Side-chain choices for a minibinder against an LprI-like domain

The chemical problem at this site is that greasy and polar groups share one surface. The target, a lysozyme inhibitor LprI-like N-terminal domain-containing protein from Pseudomonadota, presents leucine, methionine and tyrosine on its helices, among charged side chains and polar loops. A binder has to cover the nonpolar parts without stranding polar groups away from water. Every structure and outcome here is predicted, and none comes from a binding measurement.

Target sequence: MLKFTMACTVLALLAASAHASSDMCYERAQTQAQLNECAAIALKGADDELNALYKQMQGRLQGDSMTRGLLLDAERKWLAFRDAECRFASIRSVDGSLHAMQVNDCLTDMTRTRVIELQNHLACGRGGEQTASQCALPRAKR

Starting minibinder, 65 residues: LEEVKKIIIKLYKEAYKAMMLIRKNAGKNPELVKKLQKEVKEIWEILLVLNIYVDKEEAKQKARQ

A model of the two together, with the target as the first chain:
């Protein structure tokens, strides 16, 4: 029990630390180039969080190669959709110096939403509101 | 030119704050979310116009150097 709480606390602290770092970056920025850098830092933080959750999900599916394959396929298609959507949504800035920042903001926002979706899968059934048969992932062992 | 660059920075930071509030209130206050989404859209329309102006003016200055 205590080790579960510490593991969740550590993951939350790392995520909060990454968000605080990018928020300070934006507060300090005085130039557009600095804003572009801040956006890149934020995206990396969101990607790292997503990858950590994805690895946890794959770990729960040890010995279930069919479901691991479905998860991989969903994640690859989601990444392709994210990249395509953000290119489309940011088209008005494509020739401007704000474009990289707008794309990275879009990617970060979509990735943070996906993080919540993966967190929901990992948390499925913990509150007793859902049965194990309603969850895509088995419950964490130990 | 430098004043316009400062306005761009301020507007972007305002849009960033609005986006953070949208995320905080997602699924909780749809009327506030809708108003903030409109604010973000309007700010970005202004940012794109100002950015084009600044990029053109900076290109002119660099060409003269």
């Amino acid at each position: 029990m205590l080790k579960f709480t510490m593991a969740c606390t550590v993951l939350a602290l790392l995520a909060a630390s990454a968000h605080a770092s990018s928020d300070m970056c934006y507060e300090r920025a005085q130039t557009q180039a600095q804003l572009n850098e801040c956006a890149a830092i934020a995206l990396k933080g969101a990607d790292d969080e997503l990858n950590a959750l994805y690895k946890q999900m794959q770990g729960r599916l040890q010995g279930d190669s069919m479901t691991r394959g479905l998860l991989l396929d969903a994640e690859r298609k989601w990444l392709a959709f994210r990249d395509a959507e953000c290119r489309f949504a940011s088209i008005r800035s494509v020739d401007g110096s704000l474009h990289a920042m707008q794309v990275n903001d879009c990617l970060t926002d979509m990735t943070r939403t996906r993080v919540i979706e993966l967190q929901n899968h990992l948390a499925c059934g913990r509150g007793g509101e859902q049965t194990a048969s309603q969850c895509a992932l088995p419950r964490a062992k130990r | 030119l430098e004043e316009v660059k400062k306005i761009i920075i301020k507007l972007y930071k305002e849009a960033y704050k609005a986006m953070m509030l949208i995320r905080k209130n997602a699924g909780k206050n749809p009327e506030l979310v809708k108003k903030l989404q409109k604010e973000v859209k309007e700010i970005w329309e202004i940012l794109l116009v100002l950015n084009i102006y600044v990029d053109k003016e900076e290109a002119k200055q660099k060409a003269r150097q």

Binder positions 9 to 23 lie on helix 1, and positions 44 to 55 on helix 2. All mutations are in the binder, and each mutant is made from, and compared with, the best design so far.

1. With I9L and Y12I included, the binder is predicted to underperform the starting design. Originally, I9 rests against target Q30, T31 and L35, while Y12 meets target Y26, L35 and M101 and hydrogen-bonds to D105. The mutant has no reliable pose, so its new contacts are unknown.

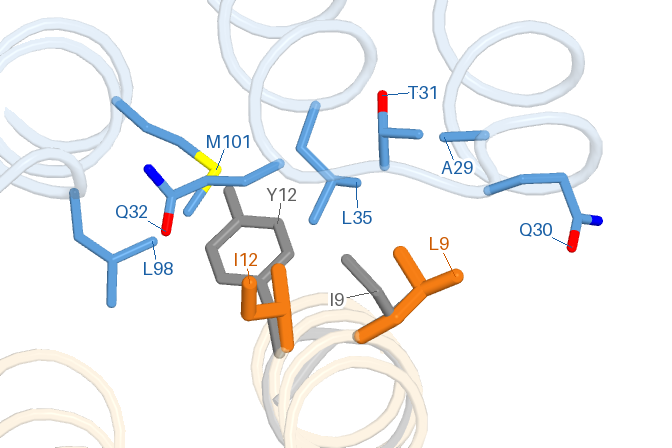
I9L and Y12I are laid onto the earlier pose near target Q30, T31, L35 and M101, with old side chains gray, new ones orange and target residues blue. Only one of the repeated predictions is pictured each time, with dashes for its possible hydrogen bonds; only those that persist from model to model count as bonds in the text.

2. Per the model, Y12F with N51L probably lowers affinity. Phenylalanine lacks the hydroxyl that bonds to target D105, and leucine cannot reproduce N51's side-chain hydrogen bonds to target S97. Either loss could matter, but the mutant's placement is too uncertain to tell.

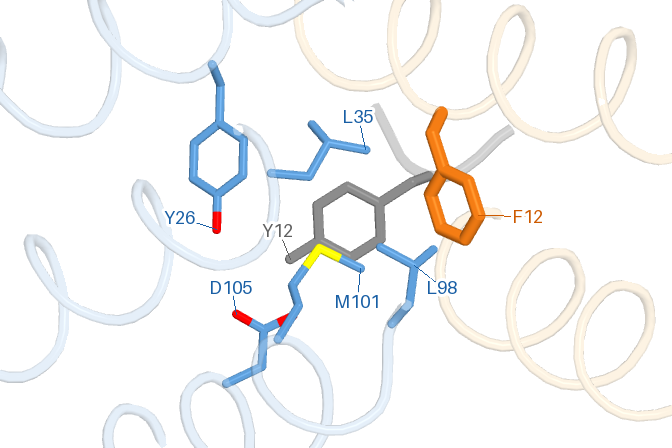
Y12F is shown with target Y26, L35, M101 and D105.

3. From what the model says, I9Y plus D55A likely diminishes binding. Tyrosine adds bulk where I9 meets target Q30 and T31, and alanine removes the carboxylate that bonds to target S97. Crowding and lost bonding are both plausible, though no dependable pose confirms either.

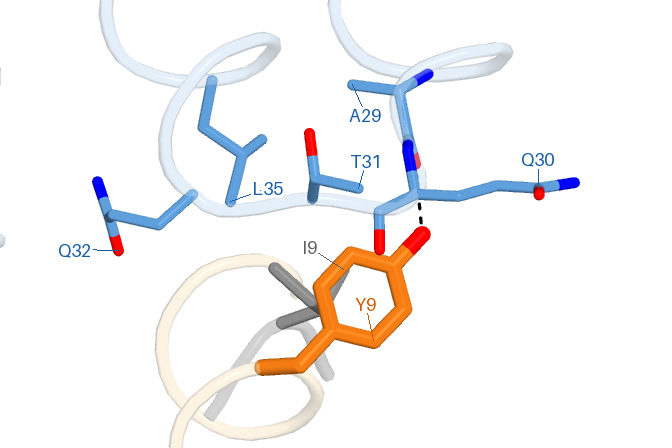
I9Y is shown with target Q30, T31 and L35.

4. As long as it carries L48H and D55T, the binder is expected to trail the best design so far. On helix 2, L48 lies against target S93 and D55 bonds to target S97. Threonine may be a poor substitute for a charged hydrogen-bond acceptor, but the new geometry is unresolved.

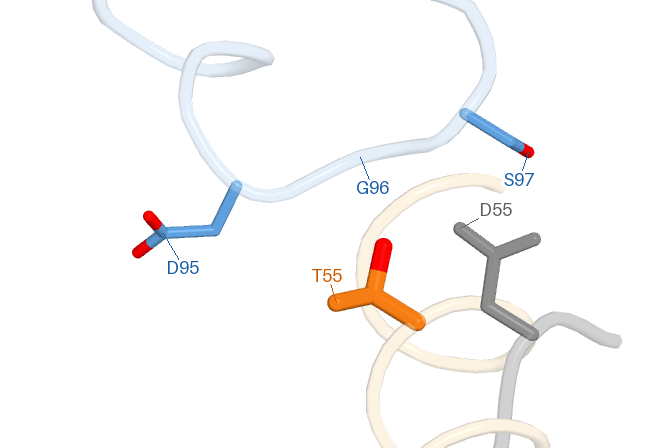
D55T appears beside target D95, G96 and S97.

5. Per the model, L47H with L48H probably reduces affinity. L47 only grazes target L98, while L48 contacts target S93. Polar rings may suit this stretch less well than leucines do, although the model cannot place them confidently.

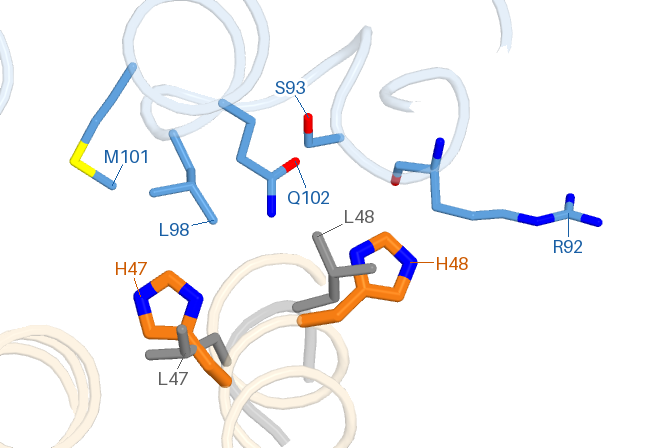
L47H and L48H appear near target S93, L98 and Q102.

6. The model suggests that Y12F plus L48M likely weakens binding. Both mutations are conservative, yet one removes the hydroxyl facing target D105 and the other puts a more flexible chain by target S93. Without a trustworthy pose, the cause stays open.

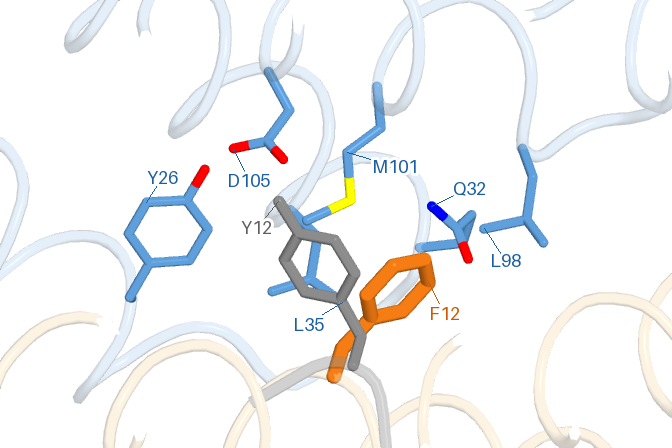
Y12F appears among target Y26, Q32, L35, M101 and D105.

7. With R23T and L48E, the binder is predicted to fall behind the best design so far. R23 forms a salt bridge with target D109, hydrogen-bonds to T113 and leans on R112. Threonine lacks that reach and charge, while glutamate puts a charge where leucine met target S93. Where either ends up is unclear.

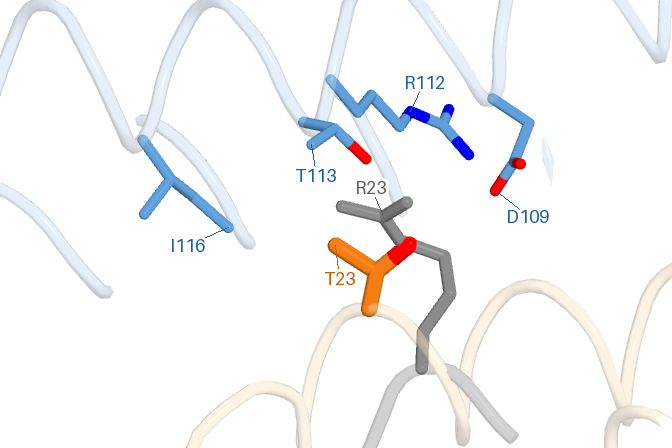
R23T is shown with target D109, R112, T113 and I116.

8. Per the model, I9T with R23E probably costs affinity. Threonine makes the contact with target L35 more polar, and glutamate replaces a positive charge beside target D109 with a negative one. Repulsion is a reasonable guess, with no settled pose to support it.

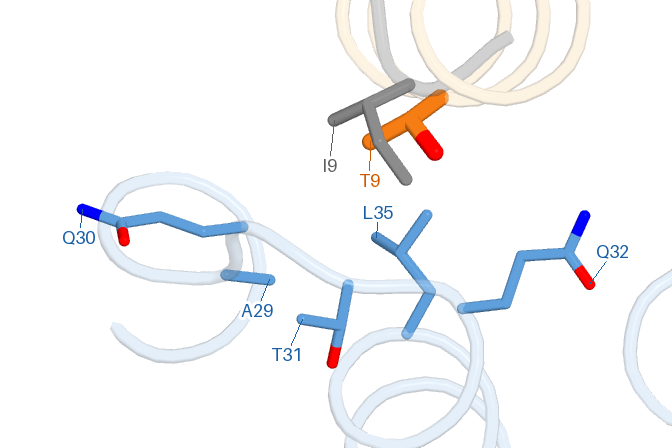
I9T appears beside target Q30, T31 and L35.

9. From what the model says, L48H plus D55E likely diminishes binding, so the starting design still stands. Glutamate keeps D55's charge but is longer, which might spoil the bonds to target S97. The pose is uncertain, however, and changing L48 beside target S93 could equally be responsible.

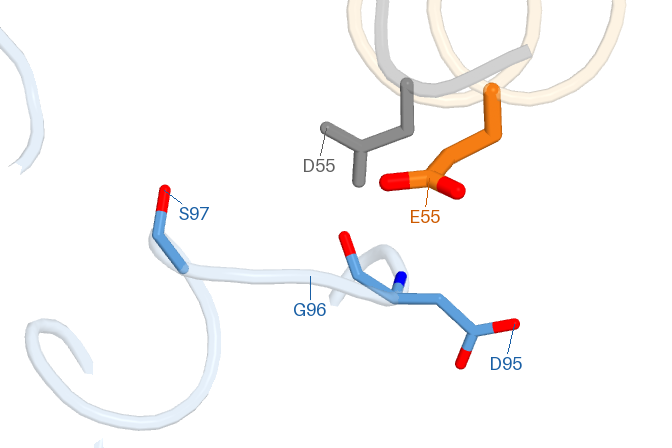
D55E is shown with target D95, G96 and S97.

10. As long as M19G and R23Y are included, the binder is predicted to outbind the best design so far. Position 23 gives up its bonds to target D109 and T113. The tyrosine keeps contact with target R112, adds H19 and I116, and hydrogen-bonds to E49. M19 hardly reached target D109, and G19 has no steady partner. Elsewhere, binder Y16 gains hydrogen bonds to target S22 and the D23 backbone, while binder Y12 loses its bond to target D105. The new ring looks like the main contributor, but the mutations are not tested separately. Both carry forward.

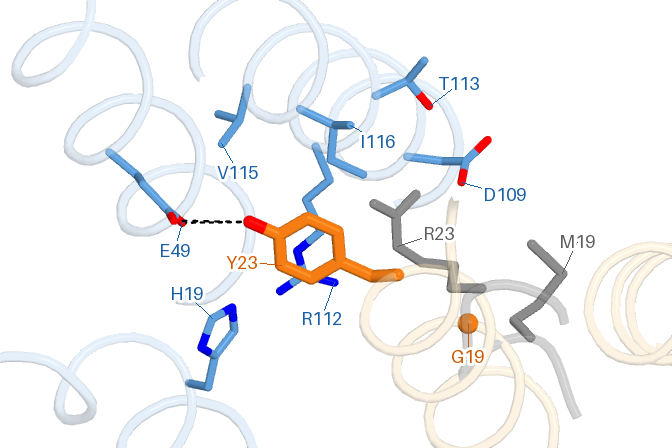
R23Y and M19G are shown with target H19, E49, D109, R112 and I116.

11. Per the model, Y12W with Y16H probably lowers affinity. W12 keeps target L35 and M101 but trades Y26 for Q32 and L98. H16 still bonds to target D23 and touches Y26, yet loses the bonds to S22 and the D23 backbone. Histidine may be too short to maintain that network.

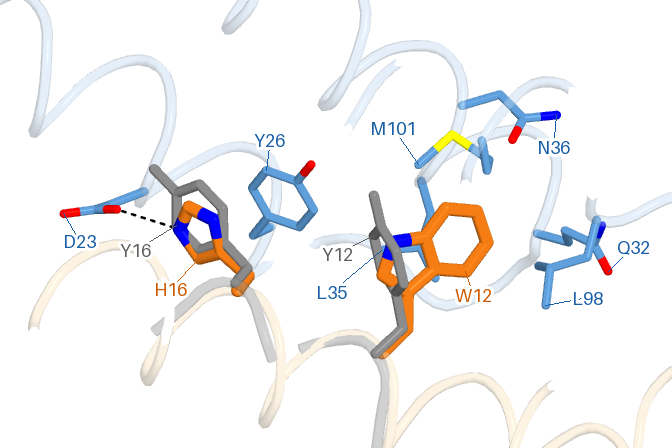
Y12W and Y16H appear among target D23, Y26, Q32, L35 and M101.

12. From what the model says, I9V plus Y12S likely enhances binding by a large margin. V9 keeps only target Q30, letting go of T31 and L35, and S12 touches target L35 and M101 but no longer Y26. Meanwhile, binder K13 settles against target Y26, and binder W44 against target L98. Smaller side chains may let the helices seat better, though some hydrogen bonds to the target backbone disappear and the contacts do not fully explain the gain. Both mutations are kept.

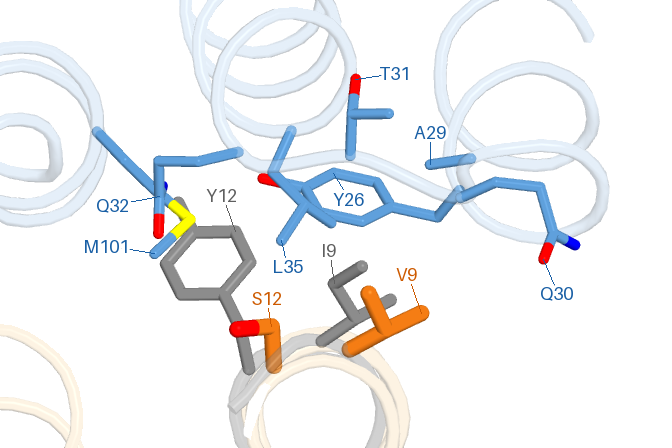
I9V and Y12S are shown with target Y26, Q30, L35 and M101.

13. With Y16L and Y23Q, the binder is expected to fall far short of the best design so far. L16 retains target Y26 but cannot hydrogen-bond to S22 or D23. Q23 retains target R112 but loses H19, I116 and E49. Each tyrosine supplied both packing and polar bonding, and new contacts along helix 2 apparently cannot compensate.

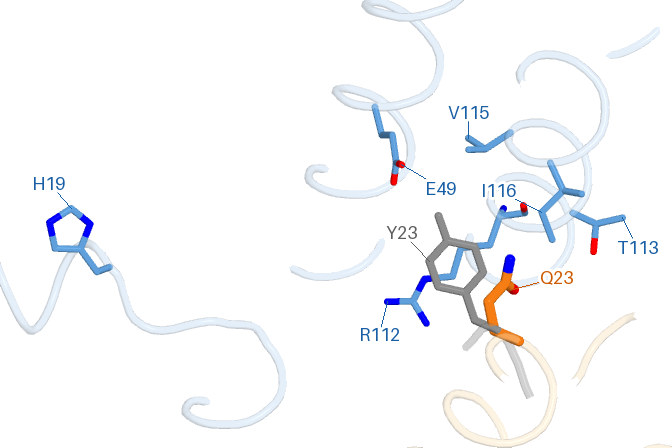
Y23Q appears near target H19, E49, R112 and I116.

14. Per the model, Y23W with D55S probably lowers affinity sharply. W23 still lies against target H19 and R112 but loses I116 and the E49 bond, suggesting that an aromatic ring alone is insufficient. S55 loses the bonds to target S97 and merely brushes G96. Binder W44 also loses a hydrogen bond to target D105, so the blame may be shared.

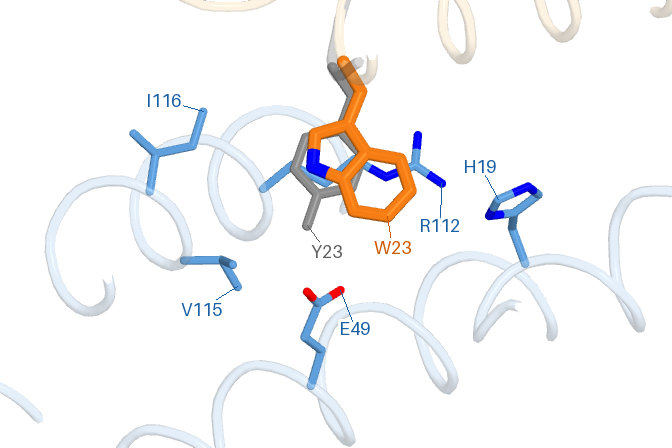
Y23W is shown with target H19, E49, R112 and I116.

15. The model indicates that K13H plus Y23R likely diminishes binding. R23 makes a salt bridge with target E49 but gives up H19 and I116. H13 stays against target Y26 and E27 and swaps a bond to the E27 backbone for one to D23. Binder Y16 loses its bonds to target S22 and D23, perhaps through competition with the histidine.

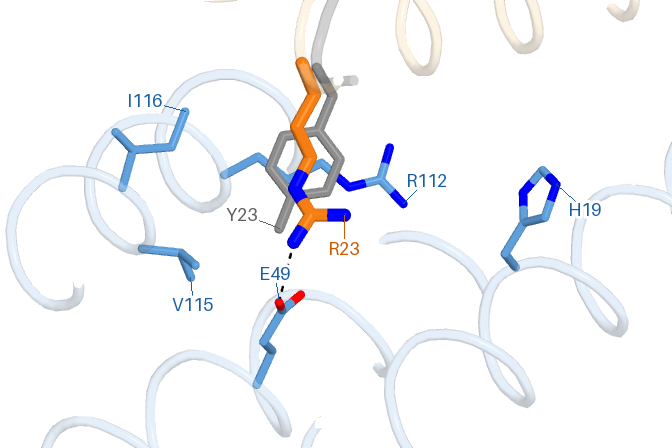
Y23R appears among target H19, E49, R112 and I116.

16. As long as M20R and L48H are present, the binder is predicted to underperform the best design so far. R20 preserves methionine's contact with target H19 and adds a salt bridge to D23. H48 hydrogen-bonds to target Q102, which leucine only skimmed. These contacts do not explain the loss, although stripping water from polar groups may cost more than the new bonds repay.

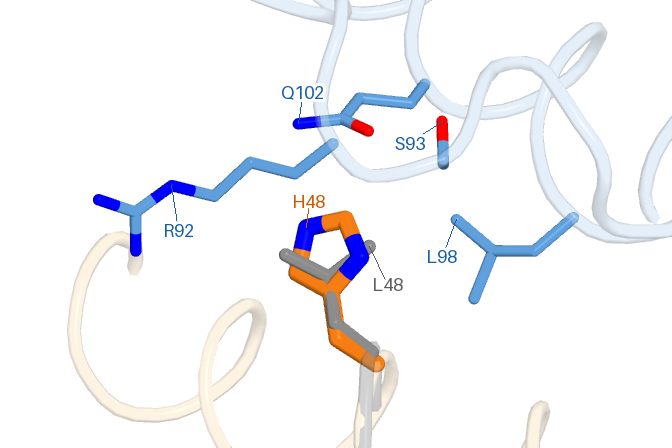
L48H is shown with target R92, S93, L98 and Q102.

The best design overall is mutant 12, which carries I9V, Y12S, M19G and R23Y and is predicted to bind far better than the start.

Final sequence: LEEVKKIIVKLSKEAYKAGMLIYKNAGKNPELVKKLQKEVKEIWEILLVLNIYVDKEEAKQKARQ

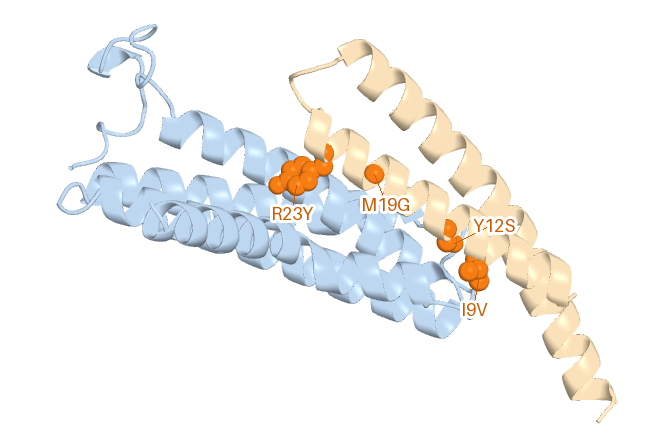
The final complex shows the target in pale blue and the binder in pale orange, with side chains that differ from the start as orange spheres.

The predictions favor tyrosines at binder positions 16 and 23, where each combines ring packing with hydrogen bonding. Y16 engages target S22, D23 and Y26, while Y23 engages target H19, E49, R112 and I116. The smaller pair V9 and S12 is favored near target Q30, L35 and M101, with binder K13 and M20 adding packing. On helix 2, W44 covers target L98, M101, Q102 and D105, though no substitute is tested, and N51 and D55 provide polar partners for target S97.

The predictions disfavor replacing either tyrosine, changing the aspartate at 55, or putting histidine, glutamate or methionine at 48. Because the mutations come in pairs, these single-position preferences are inferences. An extra salt bridge or hydrogen bond is not enough by itself to improve predicted binding here.